# Mutating a helical minibinder against a DUF7344 protein

The starting design was a 69-residue minibinder with three helices, and it had no reliably predicted position on its target, a DUF7344 domain-containing protein from Halobacteriales. All structures and binding effects described here come from computed models of the complex, not from measurements.

Target sequence: MSVTEGYKPAEVHALLGNQRRFLVVEYLSMFDSGVDVEVRHVARVIRAVETGTPPHRIGADEYESAYNGLIQRHLPRLASAGLVEYDEQRKEIRVTDRLNQYAMVCAFTKSVSLGEPDE

Starting binder: SNERFVLIVKTALADESKEEKKAAVRSLIAIAKRRFKKIGFPKGLSDEAQKGLNEHVQALEDLIKEIEQ

Each design added a mutation to the parent, meaning the best binder up to that point.

## Design 1: I8V

I8V trimmed a methyl group from Ile8 in the binder's first helix, which had no dependable target contacts. The predicted effect was negative, and the parent was kept. The binder's placement stayed uncertain, so contacts could not explain the loss.

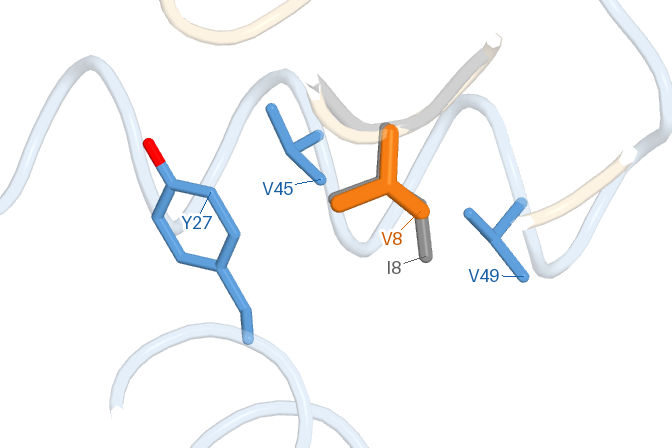
I8V near target Tyr27, Val45 and Val49, with the old binder overlaid on the new pose, the old side chain gray, the new one orange and target residues blue. The close-ups each come from a single predicted structure, whose polar contacts are dashed; the text follows the consensus of the predictions, so the two can differ.

## Design 2: G52T

In the third helix, Gly52, also without known partners, became threonine. This design was predicted to bind more weakly and was dropped. No clear pose emerged, though a β-branched side chain may have been awkward in this helix.

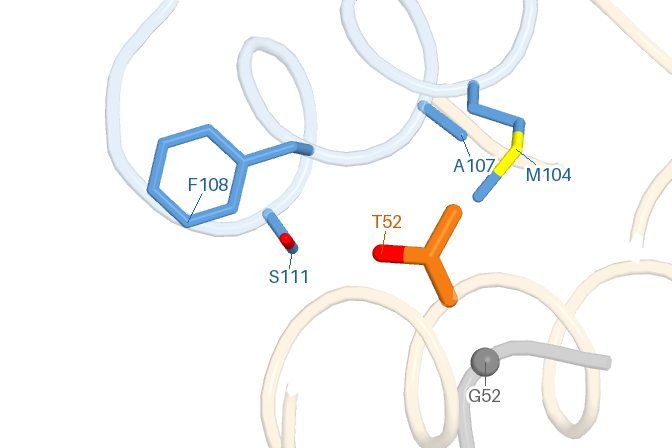
G52T with target Met104, Ala107, Phe108 and Ser111.

## Design 3: R35V

R35V replaced the long, charged Arg35 of the second helix, whose contacts were unresolved, with a short hydrophobic residue. The effect on predicted binding was negative, so arginine stayed. Valine gives up reach and side-chain hydrogen bonding, but without a settled pose the cause was unclear.

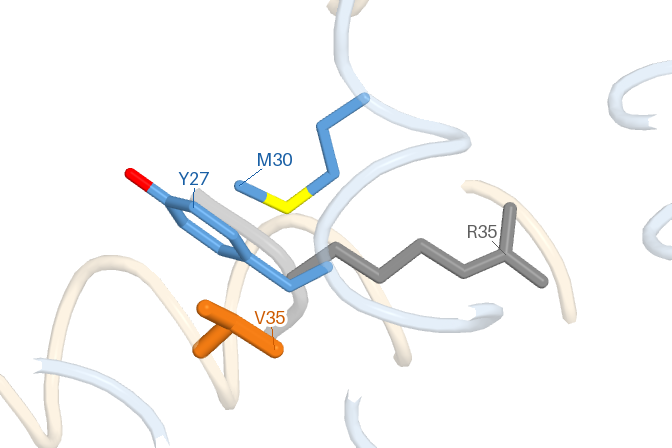
R35V near target Tyr27 and Met30, with the old binder overlaid on the new pose.

## Design 4: V9K

Val9 in the first helix, likewise without established contacts, became lysine. Weaker binding was predicted, and the mutation was discarded. The binder still lacked a defined site, so a cost from putting charge on a hydrophobic surface is only a guess.

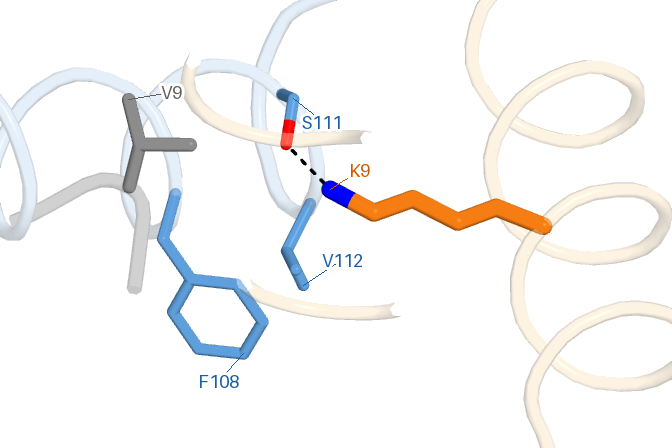
V9K with target Phe108, Ser111 and Val112.

## Design 5: L28F

L28F put an aromatic ring in place of Leu28, a second-helix residue with no identifiable target partner. The predicted effect was neutral, and leucine was retained. The extra bulk did not resolve how the binder sat.

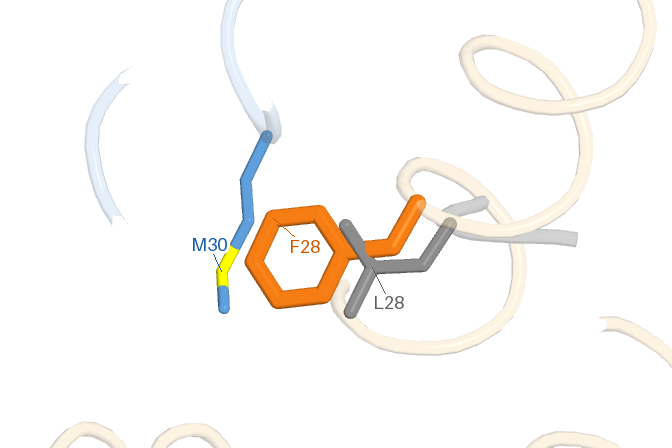
L28F beside target Met30.

## Design 6: I39F

Further along the second helix, Ile39, which had no reliable contacts either, became phenylalanine. This design was predicted to bind far more tightly and became the parent. The binder now had a well-defined pose, with Phe39 resting against target Val3, Asp97, Gln101 and Met104. The broad ring probably bridged the target's N-terminal loop and nearby helical surface better than isoleucine could, anchoring the complex.

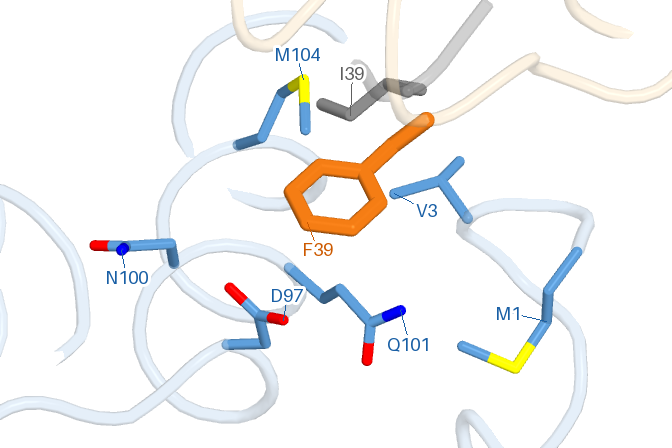
I39F with target Met1, Val3, Asp97, Asn100, Gln101 and Met104.

## Design 7: L53A

L53A shortened Leu53, which lay against target Phe108 from the binder's third helix. The predicted effect was strongly negative, and leucine stayed. Alanine still reached Phe108, but binder Gly40 lost its backbone hydrogen bond with target Val3, and binder Phe41 came away from target Val3 and Met104. Leucine's bulk likely helped hold that loop in position.

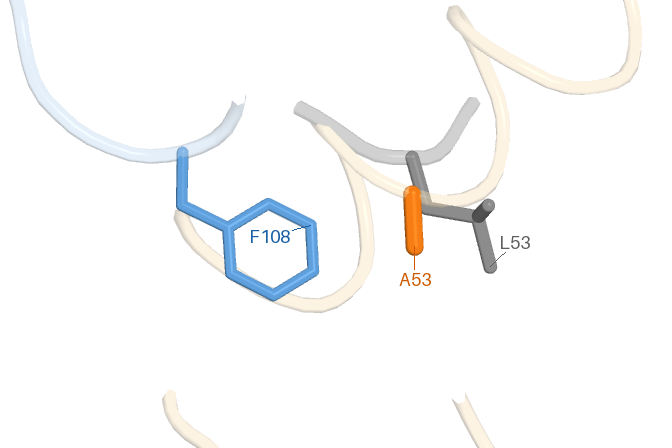
L53A beside target Phe108.

## Design 8: I31K

Ile31 in the second helix, which only grazed target Met30 and Asp32, became lysine. Tighter binding was predicted, and this design took over as parent. Lys31 lay against Met30 and formed a salt bridge with Asp32. Lysine seems to suit this mixed patch, offering a hydrocarbon stem to the methionine and a positive tip to the aspartate.

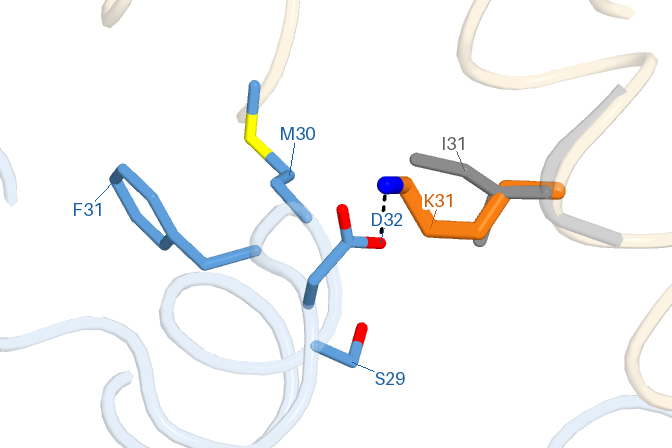
I31K with target Ser29, Met30, Phe31 and Asp32.

## Design 9: S1N

S1N changed the binder's N-terminal Ser1, which brushed target Glu26. Predicted binding held steady, and the parent stood. Asparagine made equally marginal contact, as might be expected at a flexible chain end. Binder Phe5 gained contact with Glu26, to no evident benefit.

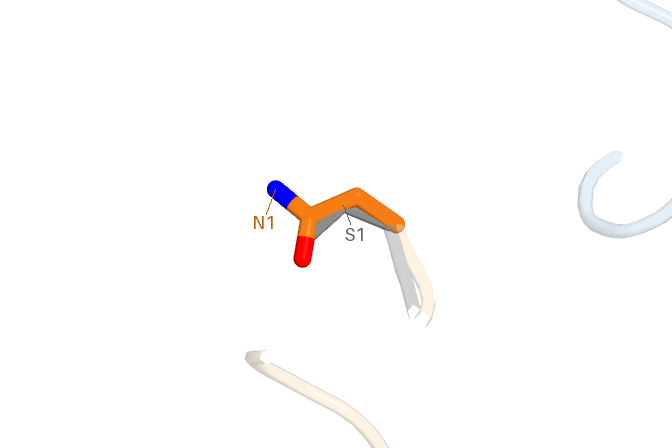
S1N, with no target residue near enough to draw.

## Design 10: D15N

Asp15, in the loop after the first helix, was in faint contact with target His56, and D15N removed its charge. The predicted effect was negligible, so the mutation was not kept. Asparagine skimmed the same histidine, suggesting that the charge contributed little.

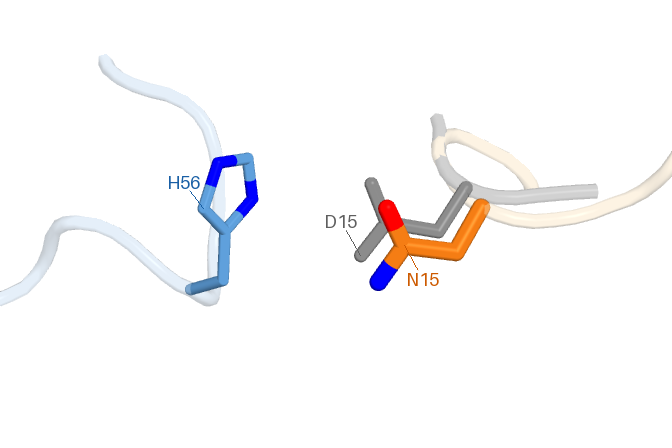
D15N beside target His56.

## Design 11: D15S

D15S swapped the same aspartate, at the fringe of target His56, for the smaller serine. This design was predicted to bind about as well as the parent, which remained in place. Serine had no consistent target contact, so the touch on His56 appeared dispensable.

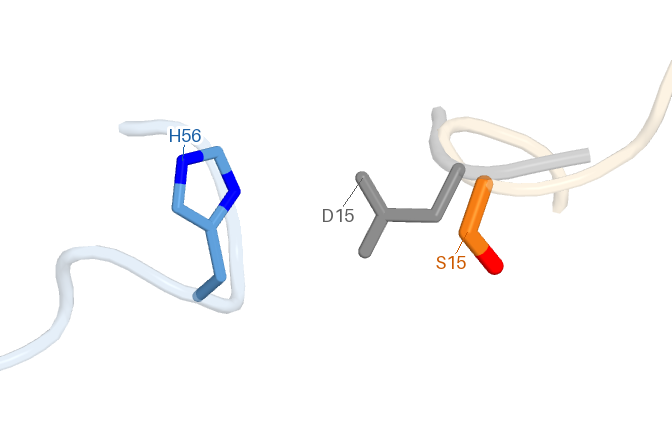
D15S beside target His56.

## Design 12: R4Q

Arg4 in the first helix lay across target Phe22 and Leu23 and formed a salt bridge with Glu26. It became glutamine. The predicted effect was neutral, and arginine was retained. Gln4 lost Phe22 but kept Leu23 and hydrogen-bonded to Glu26, which binder Phe5 now also contacted. These interactions may have made up for the salt bridge.

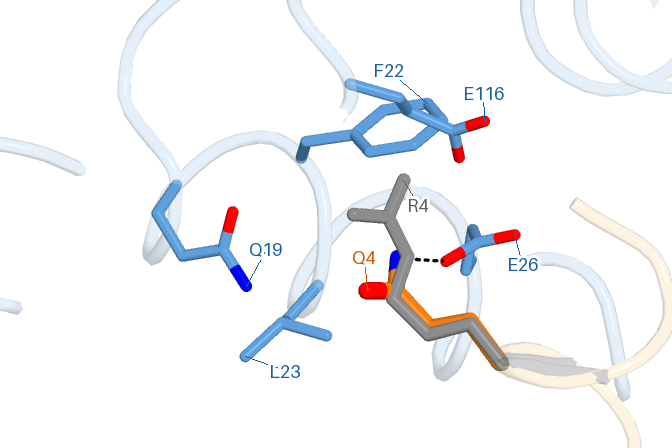
R4Q with target Gln19, Phe22, Leu23, Glu26 and Glu116.

## Design 13: G52F

G52F added a large ring at Gly52, which just reached target Phe108. Much weaker binding was predicted, and glycine stayed. Phe52 pressed against target Ala107, Phe108 and Ser111, while binder Leu45 and Ala49 also met Phe108.

Elsewhere, binder Arg35 lost target Met104, binder Phe36 lost target Phe108, and binder Phe39 lost its backbone hydrogen bond with target Val3. The ring may have wedged the second helix away. Since threonine also fared poorly, this position probably has little spare room.

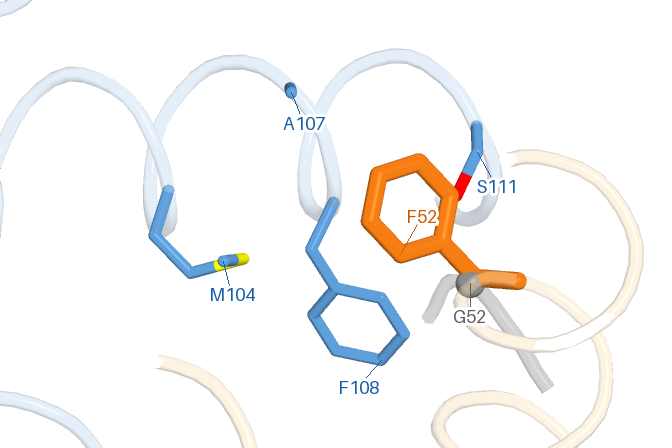
G52F with target Met104, Ala107, Phe108 and Ser111.

## Design 14: R34Y

Arg34 in the second helix, only loosely in touch with target Asp32, became tyrosine. Predicted binding was essentially unchanged, and the parent was kept. Tyr34 found no lasting partner, and binder Arg35 lost contact with target Met104. Position 34 appeared peripheral.

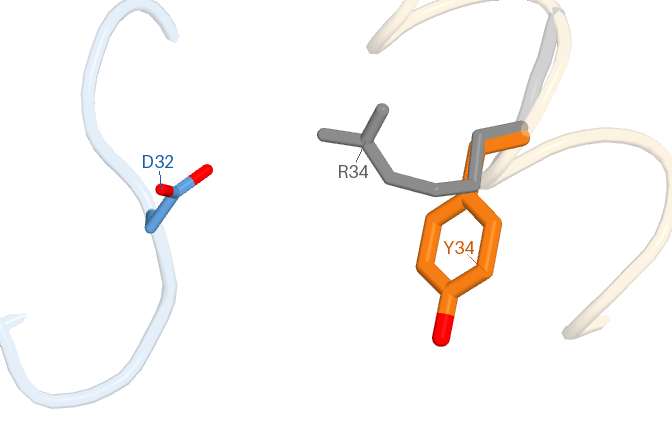
R34Y beside target Asp32.

## Design 15: H56R

H56R replaced the binder's His56, a third-helix residue resting on target Phe108. The predicted effect was neutral, so histidine stayed. Arg56 kept Phe108 and added a salt bridge with target Glu26. Binder Phe5 also met Glu26, binder Ala14 met target Pro55, and binder Lys31 hydrogen-bonded to the backbone of target Met30. The contacts do not explain why these additions brought no gain.

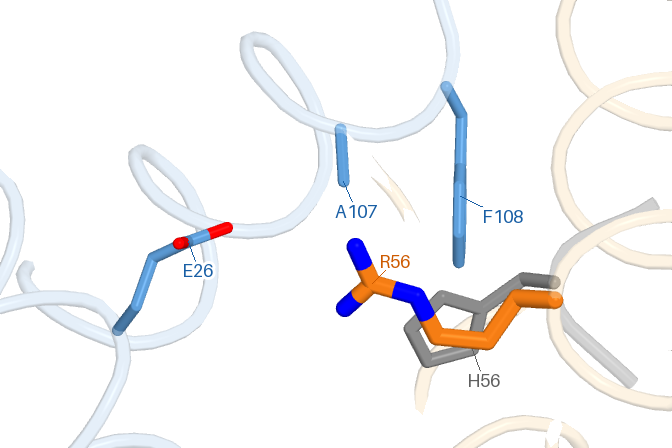
H56R with target Glu26, Ala107 and Phe108.

## Design 16: F39Y

F39Y added a hydroxyl to Phe39, which contacted target Val3, Asp97, Gln101 and Met104 and shared a backbone hydrogen bond with Val3. Binding was predicted to be about the same, and phenylalanine was retained. Tyr39 stayed against Asp97 and Met104 and hydrogen-bonded to Asp97, but lost Val3 and Gln101. The trade seemed even, suggesting that the aromatic ring mattered most.

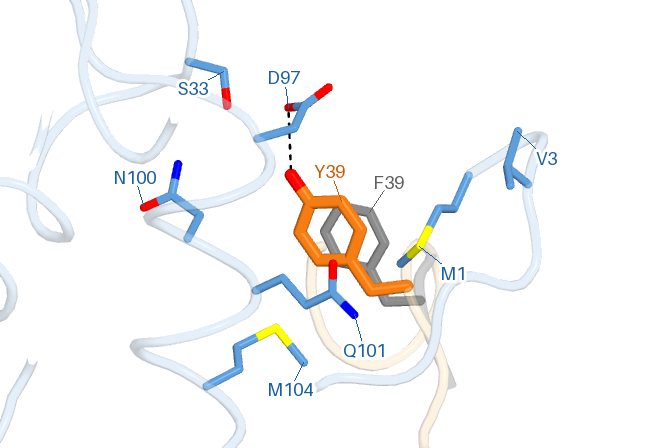
F39Y with target Met1, Val3, Ser33, Asp97, Asn100, Gln101 and Met104.

## What the predictions favor

The best design was I39F/I31K, which had a well-defined modelled interface and was predicted to bind far more tightly than the start.

Final binder: SNERFVLIVKTALADESKEEKKAAVRSLIAKAKRRFKKFGFPKGLSDEAQKGLNEHVQALEDLIKEIEQ

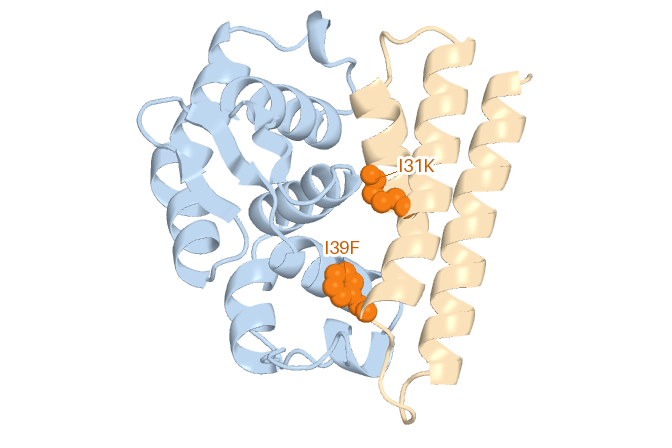
The final complex, with the target pale blue, the binder pale orange and the mutated side chains as orange spheres.

The predictions favor an aromatic residue, phenylalanine or tyrosine, at binder position 39 against target Asp97 and Met104. They also favor lysine at 31, pairing with target Asp32 while covering Met30. Around target Phe108, the final model placed binder Phe36, Phe41, Leu53 and His56. Of these, position 53 appears to need leucine's bulk, while 56 tolerated arginine.

The first helix supplied a largely hydrophobic face, with Ile8 against target Leu23, Glu26, Tyr27 and Val49, and Val9 against target Met30. Binder Arg35 hydrogen-bonded to target Asn100 and the backbone of Ser29 and Phe31. Mutations at 8, 9 and 35 were unfavorable, though they were tried only before the binder had a defined pose. The changes tried at 1, 4, 15, 28 and 34 made little difference.

Above all, the predictions argue against shrinking Leu53 or crowding Gly52. They favor keeping the binder's second helix and following loop seated against target Val3 and Met104, even when new contacts are available elsewhere.